# Fitting a minibinder to an Rpn family nuclease

The surface that the binder covers is a largely nonpolar patch formed by helices and neighbouring strands, with charged side chains and loops around its rim. It belongs to an Rpn family recombination-promoting nuclease/putative transposase from Lachnospiraceae incertae sedis, of which the sequence here may be one domain.

Target sequence: MEEYILSNEFQKLTIKDSFMFAAVMSDEEQCRKLLEIALDMKILSVRVITEKTFSYHPDYHGVRLDVFAVENDTQRHFNVEMQVERPKSLPRRTRYYHSQMDMDLLAAGADYNLLPNTYVIFICDFAIFHSGPRLYRYTFHNRCDEDGRVLDDGHITILLSVTVQPAELLPAKIHLKSPSAMGFLHS

Starting binder sequence: MPLTREEREEEAAARRIAEILAKLRAARSLTELFDTIRELVEAYDEYLERTGRFTDIVRRLRR

This is the structural model for those sequences.
Amino acid sequence: MEEYILSNEFQKLTIKDSFMFAAVMSDEEQCRKLLEIALDMKILSVRVITEKTFSYHPDYHGVRLDVFAVENDTQRHFNVEMQVERPKSLPRRTRYYHSQMDMDLLAAGADYNLLPNTYVIFICDFAIFHSGPRLYRYTFHNRCDEDGRVLDDGHITILLSVTVQPAELLPAKIHLKSPSAMGFLHS
Amino acid sequence: MPLTREEREEEAAARRIAEILAKLRAARSLTELFDTIRELVEAYDEYLERTGRFTDIVRRLRR
Repeated sequence: MEEYILSNEFQKLTIKDSFMFAAVMSDEEQCRKLLEIALDMKILSVRVITEKTFSYHPDYHGVRLDVFAVENDTQRHFNVEMQVERPKSLPRRTRYYHSQMDMDLLAAGADYNLLPNTYVIFICDFAIFHSGPRLYRYTFHNRCDEDGRVLDDGHITILLSVTVQPAELLPAKIHLKSPSAMGFLHS
Repeated sequence: MPLTREEREEEAAARRIAEILAKLRAARSLTELFDTIRELVEAYDEYLERTGRFTDIVRRLRR
């Protein structure tokens, strides 16, 4: 079992990695780029709302590691955190982060009509769910139980797992199938 | 005036961290991002162990 002990295949990311992620994401261009990668969205520019000094330390107990960013043109609000261990209360932490963003806007006297879309994003080093298909991305909206429609309240929660590779895309728009014939397959 | 040993070590560490930050900036996937973050942590751990000095990560990112 020497190979098992020396292998990186079973190593998890650590709290040091989460701390470094938060420090890197405090740089606005790095944050913008990472959000584009994580969300597959075009993001022109963001400002990161933090004034913390990140000194490298071996002990990170009690340090909050989420990064809060606001997109300059659309005012979309992003809270992003790397998650290296499955927490008991991950869904409730997403609720808490959404509430914090909303309360900041109410504290500023904002009209409800001016509430921006808020994105809470966890990037996880583990499978999000233990059953069902293992997806790279899970996107959650408030959804009506009776008819399935999405409530357009602007709360979007995104859970990503780096343990699942996104599907590779072909370079062209027709990467799925040729549209040239009714059901005819070429290949 | 030639660099002291400590100045040479500081310059080498800064160059290594700058190289890792360039790699981070070029990452095309979350997996590459996480691997590069781990590499950055290792570079900072090595610097701390060799020099005994703590440094502000954000200031280094902005160099």

The binder has 63 residues in three helices. Its second helix lays Leu30, Phe34, Ile37, Leu40, Val41 and Tyr44 across the patch, from target Val162 to target Met20 and Tyr56. Target residues are always labelled as such, and all others belong to the binder. Every structure and binding outcome here comes from computational prediction, not measurement.

## Design 1

With Arg25 to Lys, Leu33 to Ile, Phe34 to Tyr and Arg38 to Lys in place, the binder is predicted to bind better than the starting design. Three marginal positions become engaged: Lys25 makes a backbone hydrogen bond to target Lys33, Ile33 rests on target Leu34, and Lys38 lies against target Asp17 while forming a salt bridge with target Asp125. Tyr34 stays on target Met82 and Val162 and trades target Ile123 for Asp125. No single change can take the credit, and all four are carried forward.

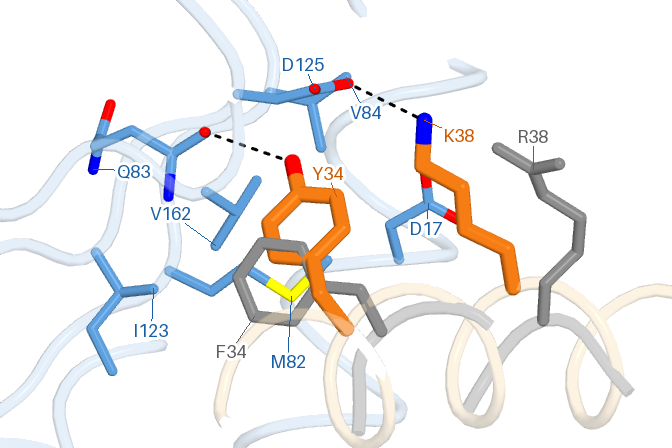
Phe34 to Tyr and Arg38 to Lys near target Asp17, Met82 and Asp125, with old side chains gray, new ones orange and target residues blue. Throughout, dashed lines are the polar contacts of just the one model drawn; the text counts only contacts that most of the models share.

## Design 2

The variant with Phe54 to Arg and Ile57 to Leu shows poorer predicted binding than the best design so far. Phe54 lies along target Tyr56, His57 and Pro58, whereas Arg54 finds no lasting partner. Leu57 only grazes target Met20, losing Ile57's other contacts, including a backbone hydrogen bond with target Phe54. The binder shifts, perhaps because this end loses its nonpolar support. Neither change is kept.

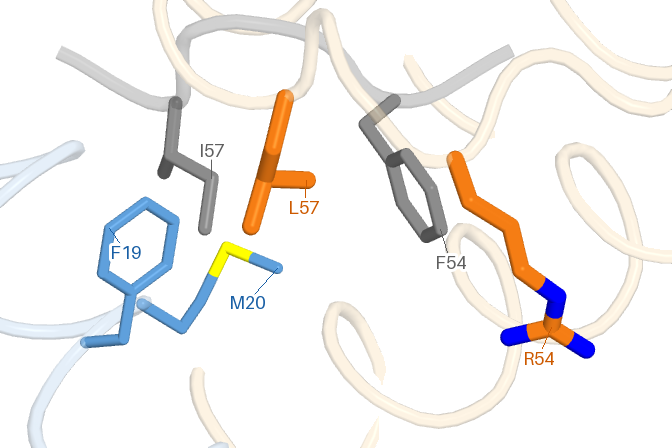
Overlay of Ile57 to Leu and Phe54 to Arg, with target Phe19 and Met20.

## Design 3

The changes under evaluation are Tyr34 to Asn and Ile37 to Tyr, and the result is modelled as a far looser binder than the best design so far. No reliable placement emerges. The old pair covers target Met20, Phe21, Val24, Met82 and Val162, a greasy surface that may suit neither a small amide nor a bulky phenol. Both changes are dropped.

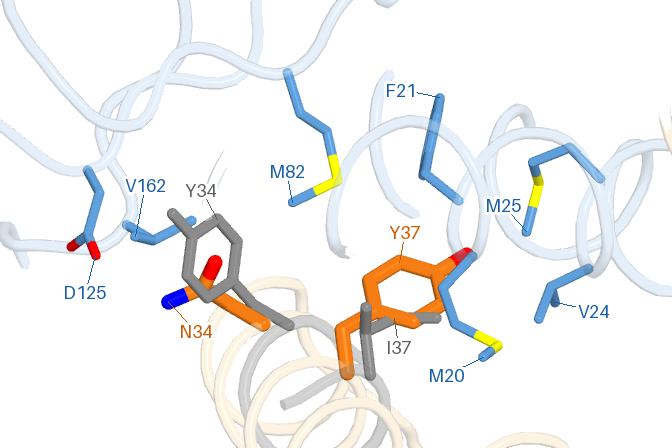
Ile37 to Tyr and Tyr34 to Asn, with target Met20, Phe21 and Met82.

## Design 4

Following Tyr44 to Arg and Leu61 to Asn, the complex shows impaired predicted binding. Arg44 retains target Met20 but loses the tyrosine's contact with target Tyr56, Asn61 lets go of target Val24, and the binder moves. Polar replacements probably cover these nonpolar groups less well, and neither is kept.

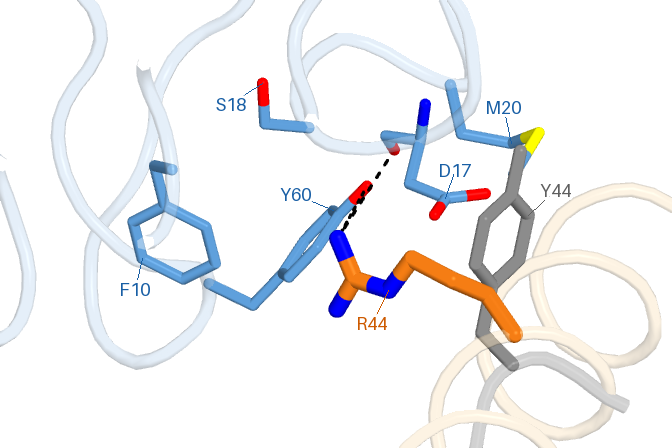
Overlay of Tyr44 to Arg, with target Asp17 and Met20.

## Design 5

With Leu24 to Ile and Val41 to Ala, the binder is expected to bind better. Ile24 preserves the contact with target Val24 and the backbone hydrogen bond to target Lys33, while Ala41, like valine, meets target Lys16 and Met20. The unchanged partners do not explain the gain, although alanine may let the helix sit more comfortably. Both changes are carried forward.

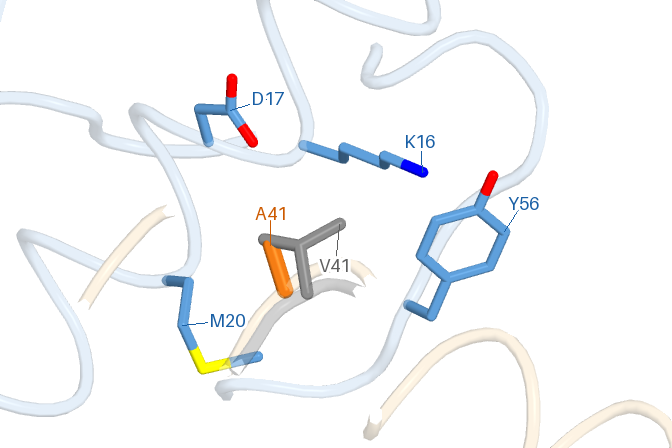
Val41 to Ala, with target Lys16, Asp17 and Met20.

## Design 6

The variant combining Ala27 to Ser, Leu40 to Gln, Leu48 to Phe and Leu61 to Ile shows far poorer computed binding. Its position on the target is uncertain. Beforehand, Leu40 covers target Met20 and Leu61 touches target Val24, Asp27 and Gln30. A polar glutamine against methionine is one plausible cost, but the four effects cannot be separated. All are discarded.

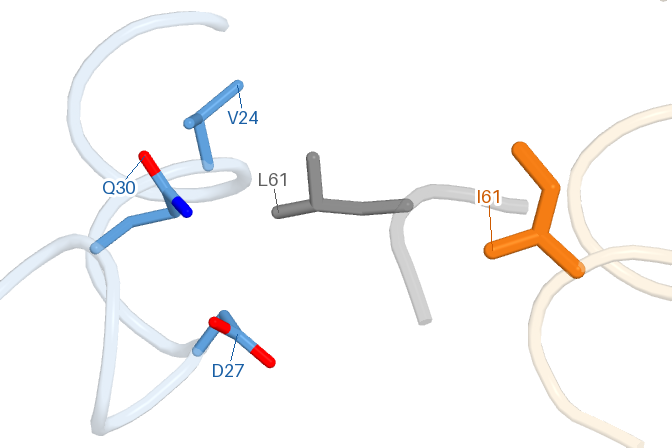
Overlay of Leu61 to Ile, with target Val24, Asp27 and Gln30.

## Design 7

Here the changes are Lys25 to Arg and Leu30 to His, and the prediction is a far looser binder. No dependable complex emerges. Leu30 normally nestles among target Ile123, Tyr136, Leu160 and Val162, where a polar histidine would be costly to bury. Since the starting design accommodates Arg25, histidine is the likelier cause. Neither change is kept.

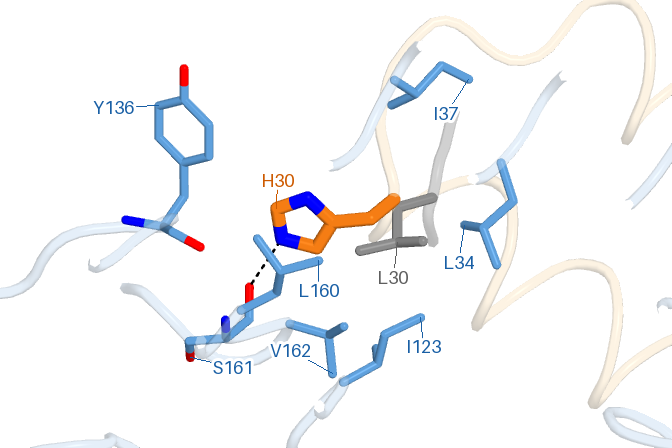
Leu30 to His, with target Ile123, Tyr136, Leu160 and Val162.

## Design 8

Following Ala26 to Ser, Ile33 to Trp, Ala41 to Leu and Leu61 to Trp, modelled binding is impaired. Trp33 reaches beyond target Leu34 to target Phe21, Met25, Met82 and Ile123. Leu41 exchanges target Lys16 for Asp17, Trp61 moves to target Phe19, and Ser26 remains peripheral. The added bulk seems to displace the binder, since Ile24 loses target Val24 and Lys33, and Ile37 loses target Met20. The changes are set aside.

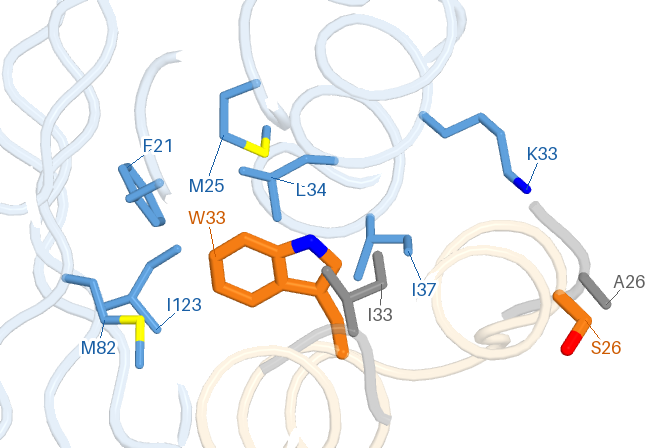
Ile33 to Trp and Ala26 to Ser, with target Phe21, Met25, Lys33 and Leu34.

## Design 9

With Ala41 to Leu and Leu48 to Ile, the binder is predicted to bind far worse. Leu41 gains target Asp17 but gives up target Met20, while position 48 has no stable contact in either form. Crowding at position 41 is a reasonable inference, consistent with Design 8, although Ile48 could affect the binder's own helix. Both are dropped.

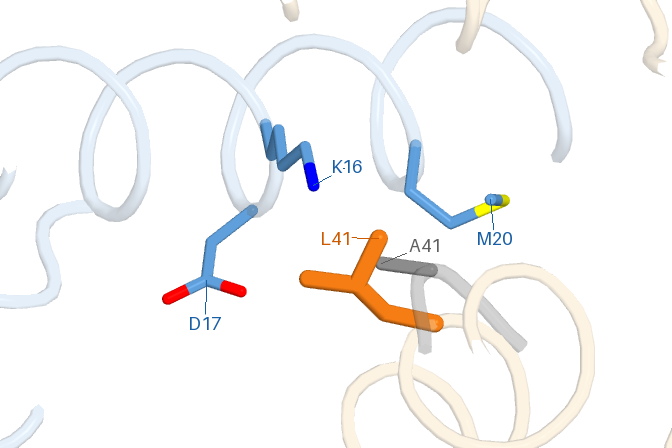
Ala41 to Leu, with target Lys16, Asp17 and Met20.

## Design 10

The variant with Ile37 to Leu and Val58 to Leu shows far poorer predicted binding. Leu37 keeps target Met20, Phe21 and Val24, and Leu58 reaches target Phe19. Elsewhere, Ala41 loses target Met20 and Arg62 loses its salt bridge with target Asp27. Different branching at position 37 may alter how the helix seats even when its partners stay the same. The design is not retained.

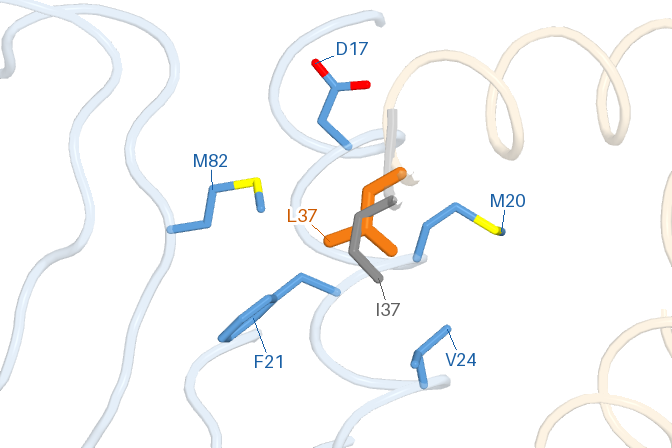
Ile37 to Leu, with target Met20, Phe21 and Val24.

## Design 11

Under evaluation are Lys25 to Asn, Ala27 to Met, Tyr34 to Gly and Leu40 to Met, which give a far looser binder in the model. It cannot be placed with confidence. Glycine removes a ring that covers target Met82 and Val162 and hydrogen bonds to target Asp125, and it may also destabilize the helix. The other changes could contribute, and none is kept.

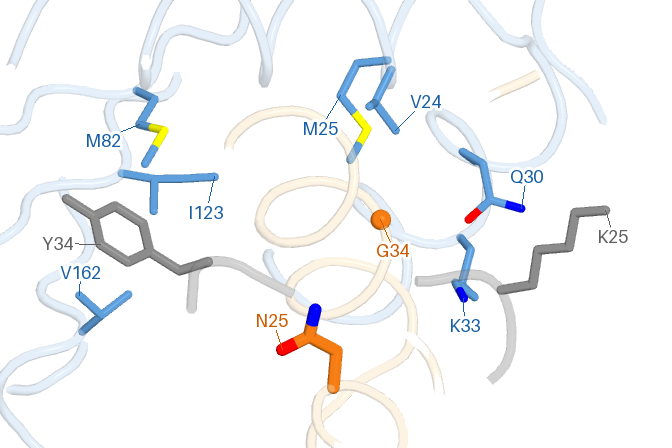
Overlay of Tyr34 to Gly and Lys25 to Asn, with target Lys33, Met82 and Val162.

## Design 12

Following Leu48 to Tyr and Leu61 to Phe, the complex shows weaker computed binding. Tyr48 finds no steady partner. Where Leu61 spans target Val24, Asp27 and Gln30, Phe61 holds only the aspartate, and the Arg62 salt bridge disappears. A flat ring may fit here less well than leucine. Both changes are dropped.

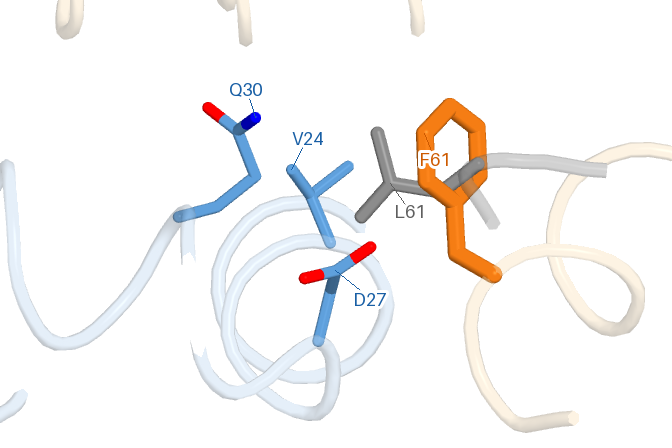
Leu61 to Phe, with target Val24, Asp27 and Gln30.

## Design 13

With Lys25 to Tyr and Phe54 to Val, the binder is expected to bind far worse. The backbone hydrogen bond from position 25 survives, but Val54 loses target Tyr56, the binder shifts, and Arg62 parts from target Asp27. As in Design 2, the target loop appears to favor an aromatic partner. Neither change is kept.

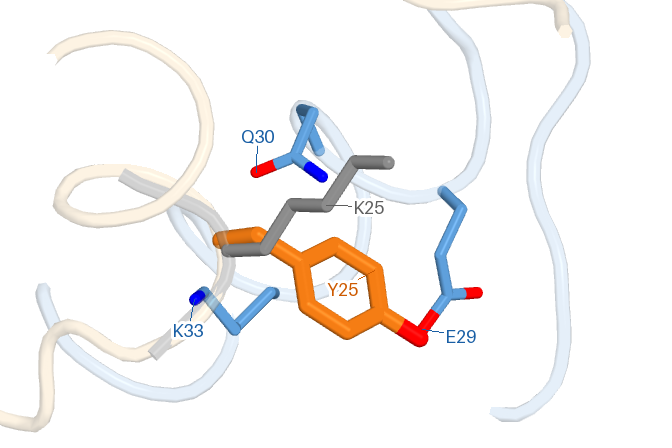
Lys25 to Tyr, with target Glu29, Gln30 and Lys33.

## Design 14

The variant with Ile37 to Phe and Glu42 to Met shows far poorer modelled binding. Phe37 gains target Met82 at the expense of target Met20, while position 42 stays marginal. Ile24 also loses target Val24 and Lys33, and Lys38 leaves target Asp17, suggesting that the larger ring disturbs the surrounding fit. Both changes are discarded.

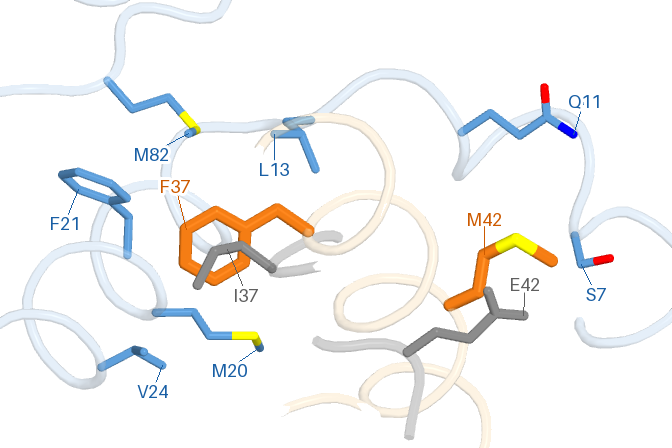
Ile37 to Phe and Glu42 to Met, with target Gln11, Phe21, Val24 and Met82.

## Design 15

The changes examined are Leu30 to Ile and Ile33 to Tyr, and the result is predicted to bind about as tightly as the best design so far. Ile30 keeps target Ile123 but swaps target Tyr136, Leu160 and Val162 for target Leu34, Ile37 and Ala38. Tyr33 adds packing against target Met25, Lys33 and Ile37, plus hydrogen bonds to target Gln30 and Lys33. Gains and losses may cancel, and Design 5 remains the base.

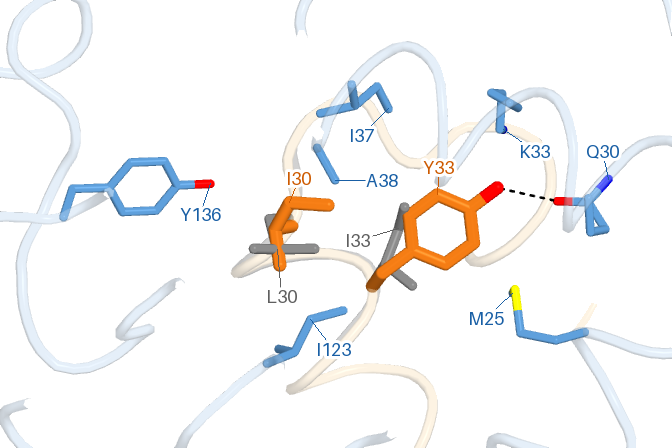
Leu30 to Ile and Ile33 to Tyr, with target Gln30, Lys33, Ile37 and Ile123.

## Design 16

Following Ala27 to Asp, Arg28 to Ala, Leu30 to Phe and Ile33 to Leu, predicted binding is severely impaired. No trustworthy arrangement is found. Phenylalanine may overfill the hollow that Leu30 occupies by target Ile123 and Tyr136, or the more negative loop may behave differently beside target Lys33. None of the changes is kept.

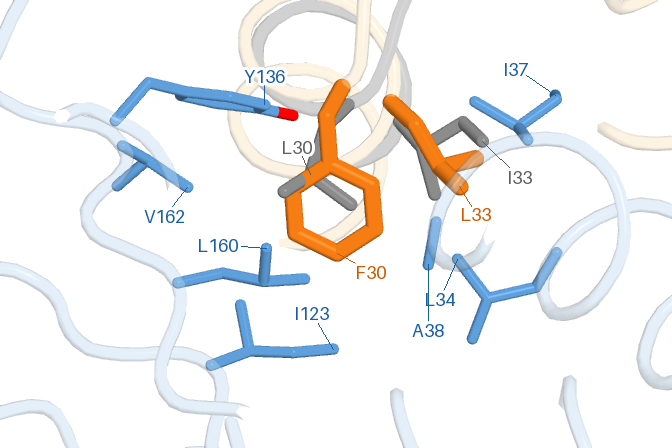
Leu30 to Phe and Ile33 to Leu, with target Leu34, Ile123 and Tyr136.

## Design 17

With Ile37 to Thr, Lys38 to Arg, Phe54 to Thr and Val58 to Leu, the binder is computed to bind far worse. Thr37 loses target Val24, Thr54 loses target Tyr56, and Leu58 merely brushes target Phe54. Arg38 adds a salt bridge to target Asp17, but the binder shifts and Arg62 loses its own. The new charge pair apparently cannot offset the lost nonpolar packing, and the design is dropped.

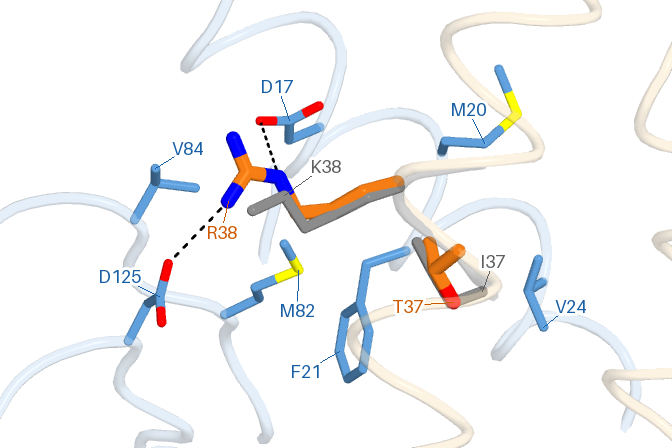
Ile37 to Thr and Lys38 to Arg, with target Asp17, Met20, Val24 and Asp125.

## Design 18

The variant with Tyr34 to Val and Val58 to Leu shows better predicted binding. Val34 keeps target Met82 and Val162 without tyrosine's hydrogen bond to target Asp125, so nonpolar contact seems to be what matters there. Leu58 settles against target Ser26 and Asp27, where valine made only glancing contact. Leu58 also occurs in Designs 10 and 17 with other partners, so its value probably depends on the rest of the interface. Both changes are kept.

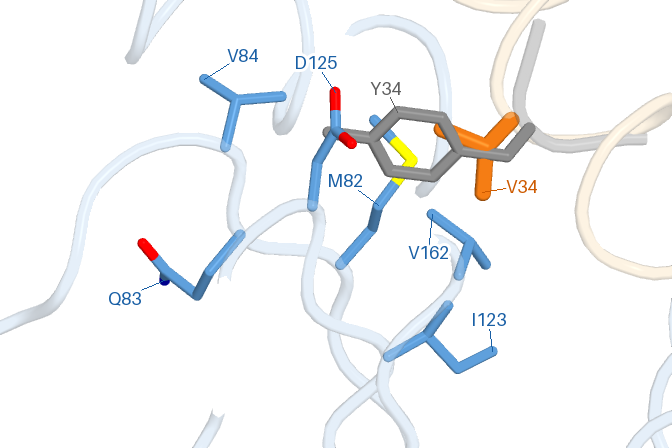
Tyr34 to Val, with target Met82, Asp125 and Val162.

## What the target wants from a binder

Design 18, which also carries the changes of Designs 1 and 5, is the best overall. Its interface is modelled with confidence, and it is predicted to bind far better than the start.

Final binder sequence: MPLTREEREEEAAARRIAEILAKIKAARSLTEIVDTIKELAEAYDEYLERTGRFTDILRRLRR

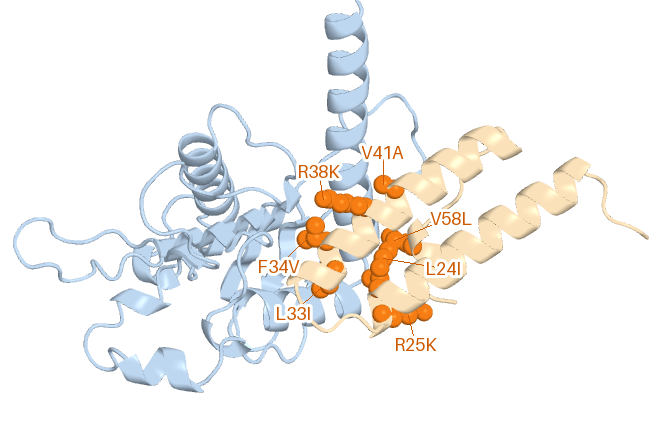
The whole final complex, with the target pale blue, the binder pale orange and side chains that differ from the start as orange spheres.

The predictions favor a second helix with moderately sized nonpolar side chains: Leu30 by target Ile123 and Tyr136, Ile33 on target Leu34, Val34 on target Met82 and Val162, and Ile37 on target Met20, Phe21 and Val24. Leu40, a small Ala41 and Tyr44 gather around target Met20. On the flanks, they favor Ile24 and Leu61 on target Val24, Leu58 by target Ser26, and an aromatic Phe54 on target Tyr56. Lys38, Asp45 and Arg62 pair with target Asp125, Lys16 and Asp27 respectively, and the backbone at the end of the first helix engages target Lys33.

Because the changes come in groups, rules for single positions remain inferences. Ile30 with Tyr33 is tolerated, but the predictions disfavor designs with histidine or phenylalanine at 30, glycine or asparagine at 34, leucine at 41, or any tested replacement of Ile37, Leu40, Tyr44, Phe54 or Leu61. Overall, they favor closely fitting nonpolar side chains over added bulk or buried polarity.